Designing a minibinder against a bacterial cytoplasmic protein

The target, a bacterial cytoplasmic protein or one domain of it: MNNPDLAKISDLKVDQKNLYREEVITDMKFATIRQLIPVLPDGQRDDRRNILFFGHTQIVTPGGALPLQFEIDAKSLKQAMDLFPEAVKKAFEELVEEMKEAQRRSESRIVVPGTPPGGKIVMP

The starting binder, 65 residues long: SSREVRIRNLREVMRWVRRSMRMVERGEIPEEHYGFFGATTAEGALRFLRDLYEILERKLREALQ

Modelled complex:
């Protein structure tokens, strides 16, 4: 259910100290970059805050498309594009490390025949 | 922020894990691809995916604190 209390919706207030103009740039292939340009309430650029860059891509897996989102530590759109492949690799390597931990948990478990350790282990 | 992007990424990866589990249960993933899940059987793949989900769930809880 995504139908919140309407009275609480009317109490929502835009955080005017955290405004960004968001631009979405895509190569229509694998890369999507969100460029967040900080702005003041009147829409003028807020020079005191840094431009933020976030990347999005999808990885083809046997389980379907795996979306990945990550921050790109860049100061310009050109730099964000140059860093994009490395940022994807880093984000994917972090997931791979979690997958390795899951595999280590499964492999390190000592199983006594006839004891169901939360799975189907059948005595021969 | 970086925290918010990490939370969103964790939620999306966890959704992918659940979908992968359903696909394995329905026989929709060929056995030659179980190596992606560190396994050789459907049961092994499901065990791996379940363990991975638990790891991601813990990381999500920590990020939400």
């Amino acid at each position: 259910m995504n139908n919140p209390d309407l009275a609480k919706i009317s109490d929502l207030k835009v955080d005017q100290k955290n405004l960004y103009r968001e631009e979405v740039i895509t190569d229509m292939k694998f890369a999507t970059i969100r460029q967040l340009i900080p702005v003041l309430p009147d829409g003028q650029r807020d020079d005191r805050r840094n431009i933020l860059f976030f990347g999005h891509t999808q990885i083809v897996t046997p389980g379907g498309a795996l979306p990945l989102q990550f921050e790109i530590d860049a100061k310009s759109l050109k730099q964000a594009m140059d860093l994009f492949p490395e940022a994807v690799k880093k984000a994917f390597e972090e997931l791979v490390e979690e997958m390795k931990e899951a595999q280590r948990r499964s492999e390190s478990r000592i199983v006594v025949p006839g004891t169901p350790p939360g799975g189907k282990i059948v005595m021969p | 922020s970086s925290r918010e992007v990490r939370i969103r990424n964790l939620r999306e990866v966890m959704r992918w894990v659940r979908r992968s589990m359903r696909m394995v249960e329905r026989g929709e993933i060929p056995e030659e691809h179980y190596g992606f899940f560190g396994a050789t059987t459907a049961e092994g793949a499901l065990r791996f995916l379940r363990d991975l989900y638990e790891i991601l769930e813990r990381k999500l809880r920590e990020a939400l604190q």

The site combines target strands around Phe54 and Leu66 to Glu71, a loop at Thr61 to Gly64, and a helix carrying Glu98, Met99, Ala102 and Arg105. The binder's first helix runs along the strands to the loop, its second meets the loop, and its third lies against the target helix.

All structures and outcomes here are computed, and none is measured. Each variant makes one swap in the incumbent, the best binder so far, and is compared with it.

1. Does p.Leu52Gln weaken binding? Result: Yes, it is predicted to. In the binder's third helix, Leu52 rests against target Glu98 and Met99. Glutamine hydrogen-bonds to the Met99 backbone but leaves Glu98, and the binder shifts, losing contacts with target Pro62, Gln69 and Ala102. A polar amide probably suits this greasy spot poorly. Leucine stays.

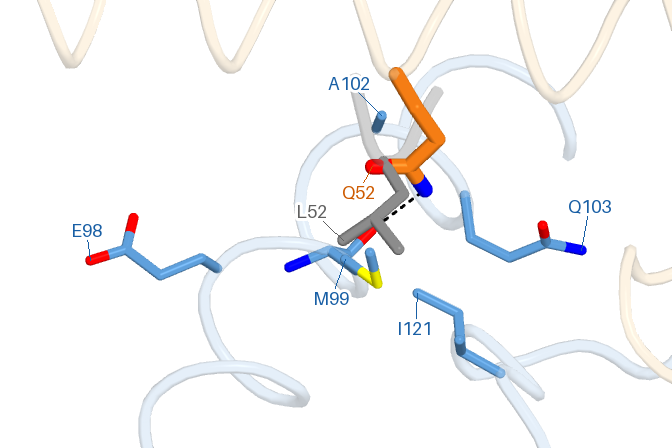
The p.Leu52Gln swap near target Glu98, Met99 and Ala102, with the old side chain gray, the new one orange and target residues blue. Dashes in these pictures mark polar contacts in a single prediction; the text counts only contacts that most of the models share.

2. Should we expect p.Asp51Ala to boost binding? Result: Yes, a boost is predicted. Both residues sit against target Ala102, and binder Lys59 gains a salt bridge to target Glu98. Alanine favors helices and may spare the cost of holding a charge against a nonpolar neighbor. This variant becomes the incumbent.

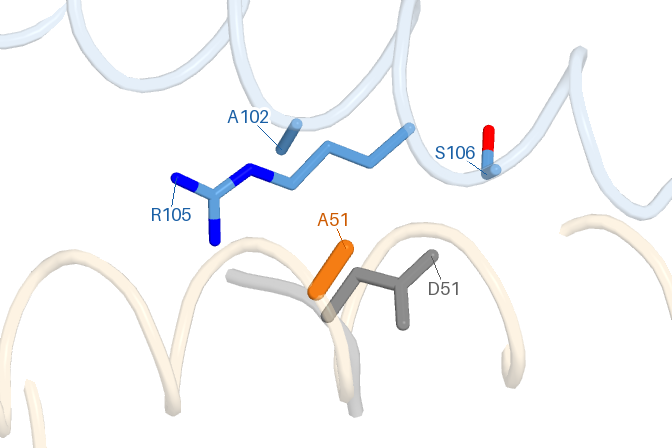
The p.Asp51Ala swap with target Ala102, Arg105 and Ser106.

3. How does p.Ile55Glu rate as a change to binding? Result: Harmful, by prediction. Ile55, in the third helix, lies across target Glu98, Glu101, Ala102 and Arg105. Glutamate forms a salt bridge with Arg105, but gives up that packing and brings its negative charge near Glu98, which probably costs more than the bridge repays. The incumbent holds.

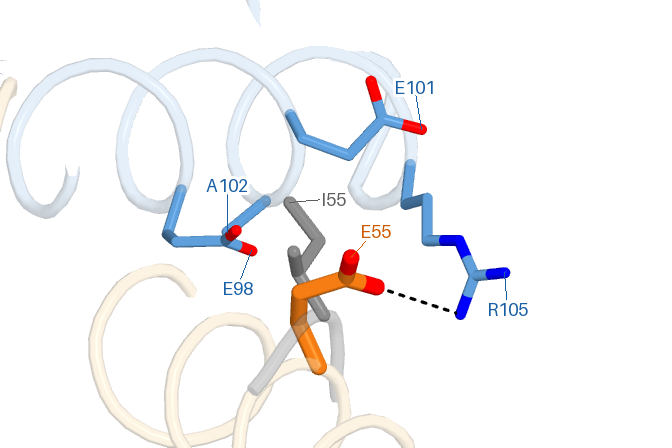
The p.Ile55Glu swap with target Glu98, Glu101, Ala102 and Arg105.

4. Does p.His33Asp weaken binding? Result: No, predicted binding looks unaffected. Histidine and aspartate both lean on target Pro62 from the second helix, so this contact does not seem to need a ring. With nothing gained, His33 stays.

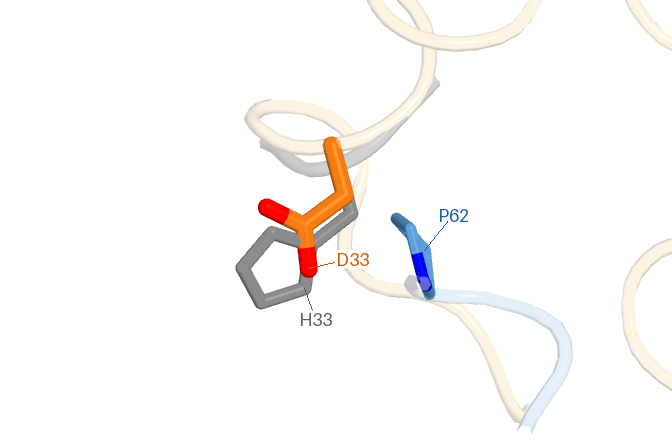
The p.His33Asp swap beside target Pro62.

5. Should we expect p.Glu12Asp to boost binding? Result: Yes, the prediction is for stronger binding. In the first helix, Glu12 touches target Pro67 and Gln69 and hydrogen-bonds to the latter. Aspartate keeps the bond and the Pro67 contact. A shorter side chain may lose less freedom in making that bond, though the contacts show no clear cause. Asp12 joins Ala51 in the incumbent.

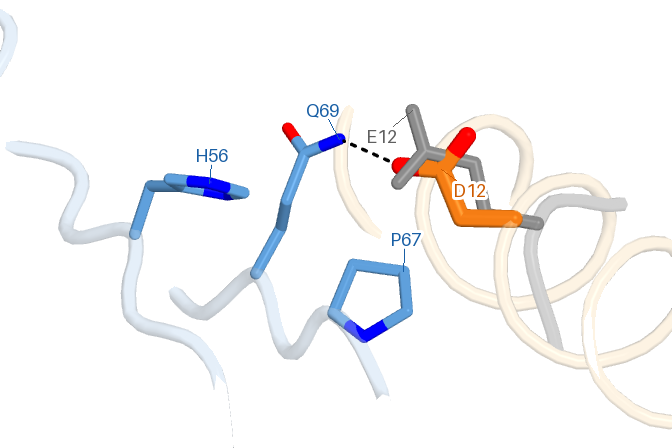
The p.Glu12Asp swap with target His56, Pro67 and Gln69.

6. How does p.Arg8Tyr rate? Result: Predicted to be harmful. Binder Arg8 lies against target Gln69, close to the like charge of target Arg34. Tyrosine removes that repulsion but only grazes Gln69, and binder Asn9 stops packing there too. The lost fit apparently outweighs the electrostatic relief, and arginine stays.

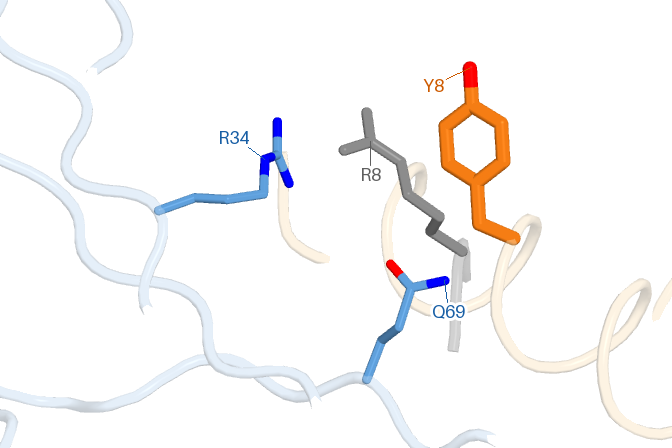
The p.Arg8Tyr swap with target Arg34 and Gln69.

7. Does p.Ser2Ala weaken binding? Result: No, little change is predicted. Ser2, at the start of the first helix, hydrogen-bonds to target Glu71 in the starting model, but in the incumbent it only brushes Phe54 and Glu71. Alanine does likewise, suggesting that the hydroxyl adds little. The incumbent stands.

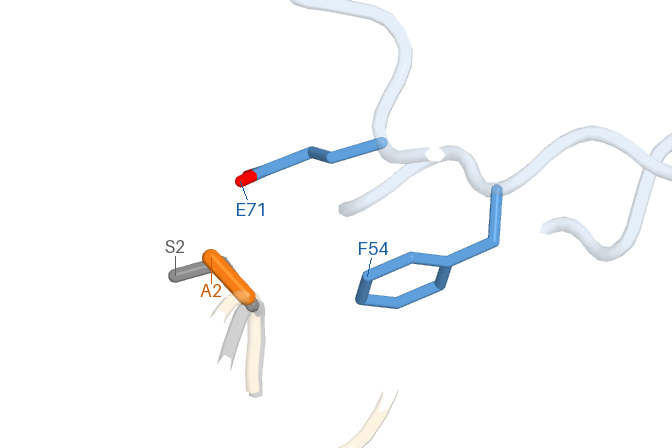
The p.Ser2Ala swap with target Phe54 and Glu71.

8. Should we expect p.Leu52Phe to boost binding? Result: No, expect a decline. Phenylalanine keeps leucine's contacts with target Glu98, Met99 and Ala102 and adds Leu95, while binder Asn9 loses its packing against target Gln69. Taken with the glutamine variant, this suggests that the spot favors leucine's shape as well as its nonpolar character. Leu52 remains.

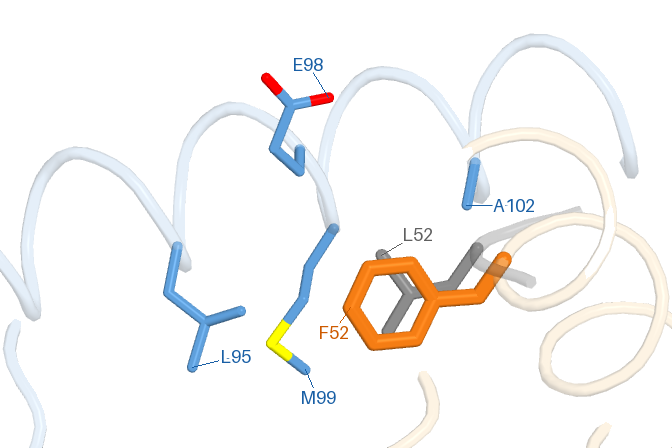
The p.Leu52Phe swap with target Leu95, Glu98, Met99 and Ala102.

9. How does p.Phe36Asn rate? Result: Very harmful, in the prediction. From the second helix, Phe36 spans target Thr61 and Pro62 in the loop and Met99 in the helix. The small, polar asparagine makes only glancing contacts, probably leaving a largely nonpolar hollow unfilled. The swap is dropped.

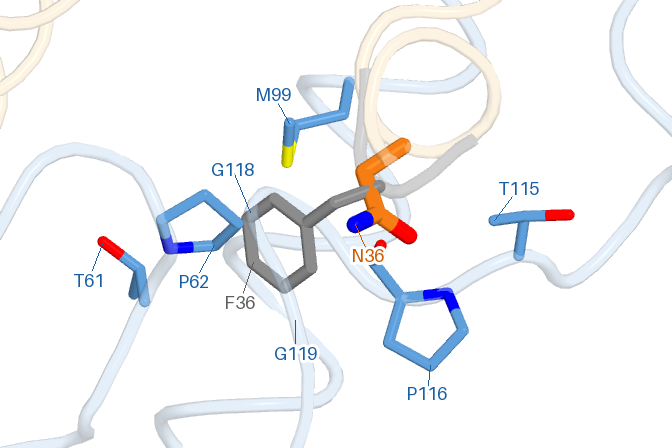
The p.Phe36Asn swap with target residues including Thr61, Pro62 and Met99.

10. Does p.Arg19Tyr weaken binding? Result: No, modelled binding stays about level. Arg19, in the first helix, hydrogen-bonds to the backbone of target Gly63 and Ala65. Tyrosine loses both bonds, but binder Trp16 picks up one to the Gly63 backbone, which may compensate. The incumbent keeps arginine.

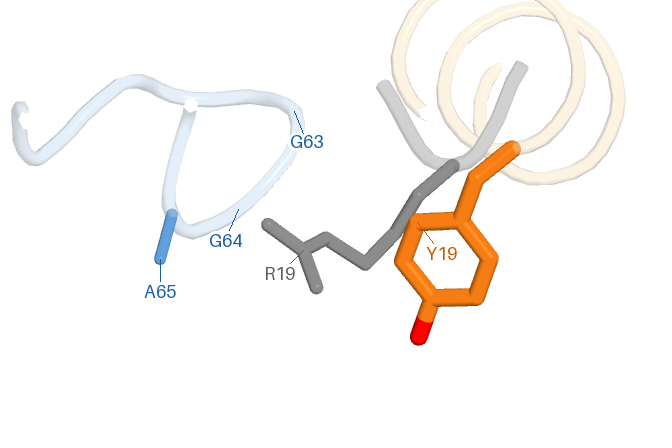
The p.Arg19Tyr swap with target Gly63, Gly64 and Ala65.

11. Should we expect p.Phe36Asp to boost binding? Result: No, expect a steep decline. The ring's packing against target Thr61, Pro62 and Met99 dwindles to a faint touch on Pro62. Like asparagine, aspartate seems too small and polar here, and its charge has no partner. Phe36 stays.

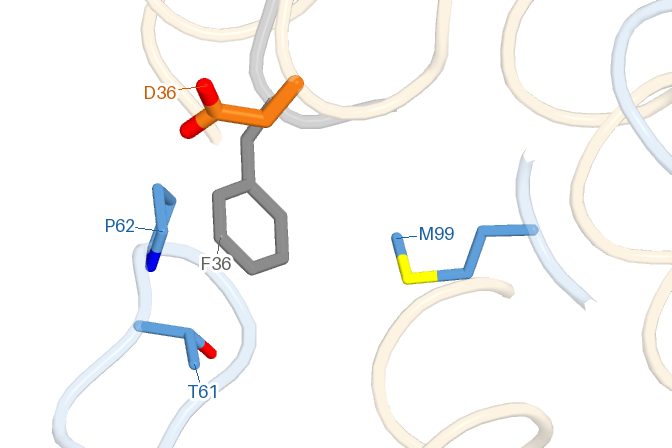
The p.Phe36Asp swap with target Thr61, Pro62 and Met99.

12. How does p.Val5Phe rate? Result: Harmful, as modelled. Valine and phenylalanine both meet target Phe54, Gln69 and Phe70 from the first helix, so the extra bulk finds no new partner. Binder Arg8 also loses its contact with Gln69, perhaps because the ring crowds the helix against the strands. Valine is kept.

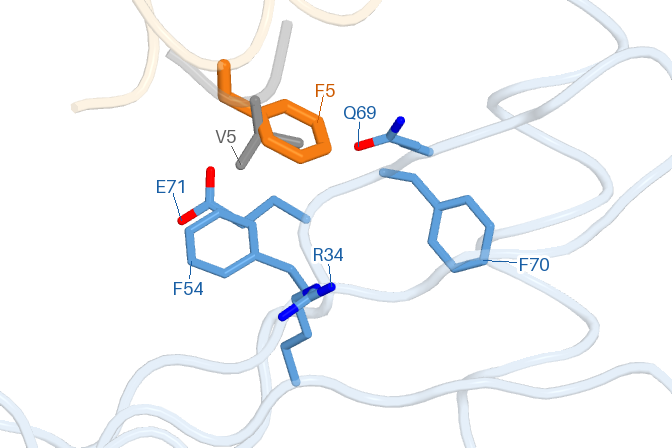
The p.Val5Phe swap with target residues including Phe54, Gln69 and Phe70.

13. Does p.Ile55Glu weaken binding now that the incumbent carries Asp12? Result: Yes, the predicted loss is large. Glutamate again trades isoleucine's packing for a salt bridge to target Arg105, and this time it sits near both Glu98 and Glu101. That extra repulsion may explain the deeper fall. Ile55 remains.

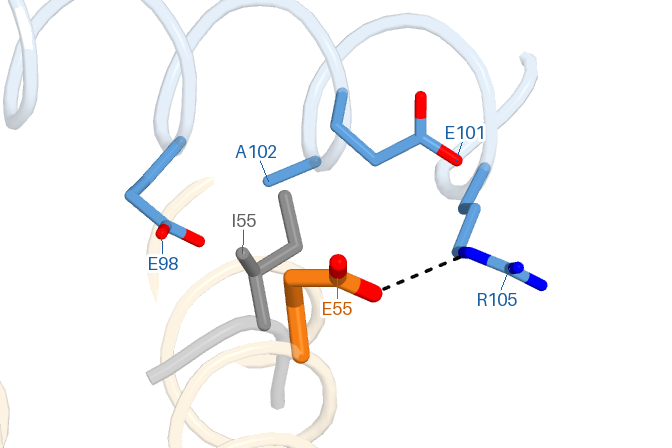
The p.Ile55Glu swap in the Asp12 binder, with target Glu98, Glu101, Ala102 and Arg105.

14. Should we expect p.Phe36Tyr to boost binding? Result: No, a sharp drop is predicted. Tyrosine still lies against target Thr61 and Pro62 but loses Met99, and binder Arg8 slips off target Gln69. The added hydroxyl may be hard to accommodate. Every replacement tried here gives up close packing with Met99, which suggests that this contact matters. The incumbent is unchanged.

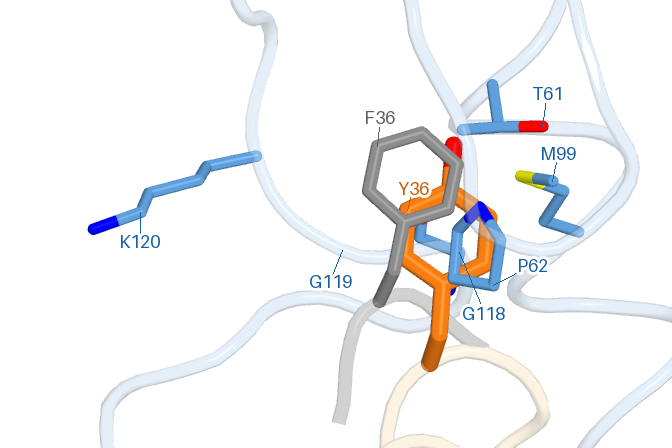
The p.Phe36Tyr swap with target residues including Thr61, Pro62 and Met99.

15. How does p.Phe48Met rate? Result: Predicted to be beneficial. Methionine keeps the third helix's contacts with target Met99, Ala102 and Gln103. Elsewhere, binder Val13 reaches target Leu95, and binder Phe36 gains packing with Phe92 and a backbone-to-backbone hydrogen bond with Gly118, though Ile55 leaves Glu98. The slimmer, flexible side chain may let the binder settle more closely. Met48 enters the incumbent.

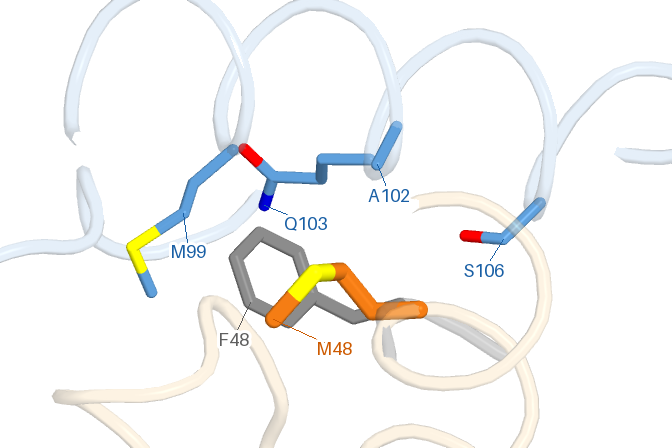
The p.Phe48Met swap with target Met99, Ala102, Gln103 and Ser106.

16. Does p.Leu56Phe weaken binding? Result: Yes, according to the prediction. Leu56, in the third helix, hardly reaches target Glu98, whereas phenylalanine presses against both Glu98 and Leu95. However, binder Val13 loses target Leu66 and Leu95, and Asn9 loses its packing against Gln69. The ring seems to gain its place at the first helix's expense, and it is not kept.

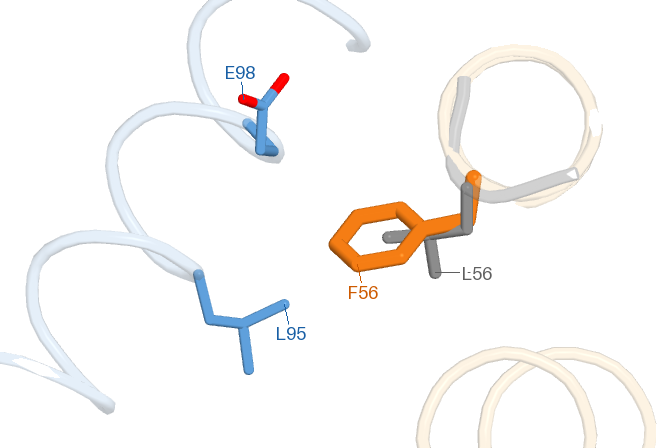
The p.Leu56Phe swap with target Leu95 and Glu98.

17. Should we expect p.Arg47Leu to boost binding? Result: No, expect little change. Arg47, in the third helix, hydrogen-bonds to target Ser106 in the starting model but only skims it in the incumbent, as does leucine. The position appears peripheral, and the incumbent stands.

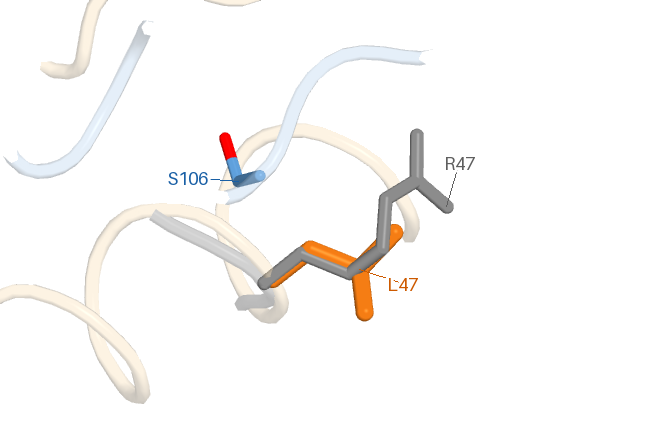
The p.Arg47Leu swap beside target Ser106.

The best design overall is p.Glu12Asp + p.Phe48Met + p.Asp51Ala. It is predicted to bind far better than the starting binder, and its interface is modelled with confidence.

Its sequence: SSREVRIRNLRDVMRWVRRSMRMVERGEIPEEHYGFFGATTAEGALRMLRALYEILERKLREALQ

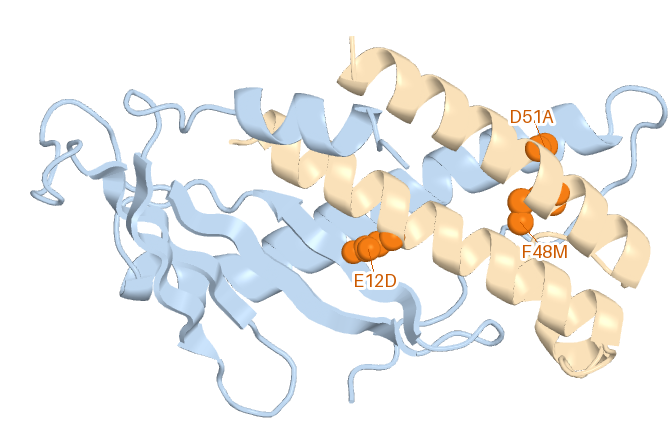
The final complex, with the target pale blue, the binder pale orange and the side chains that differ from the start as orange spheres.

What does this target want from a binder? The predictions favor a closely fitted nonpolar surface around target Met99 and Ala102. Binder position 36 is the most demanding one tested, preferring phenylalanine to link the Thr61 and Pro62 loop with Met99. Along the third helix, they favor flexible methionine at 48, small uncharged alanine at 51, leucine at 52 and isoleucine at 55.

On the strands, the predictions favor compact valine at binder position 5, with arginine at 8 and aspartate at 12 to engage target Gln69. Binder Asn9, Val13 and Trp16 also line the interface, but no variant tests them. Positions 2, 19, 33 and 47 tolerate the one swap tried at each.

The predictions argue against polar groups at binder positions 36 and 52, a negative charge at 55 beside target Glu98 and Glu101, and aromatic rings at 5, 8, 52 and 56. A new contact is worth judging by what it costs across the rest of the interface.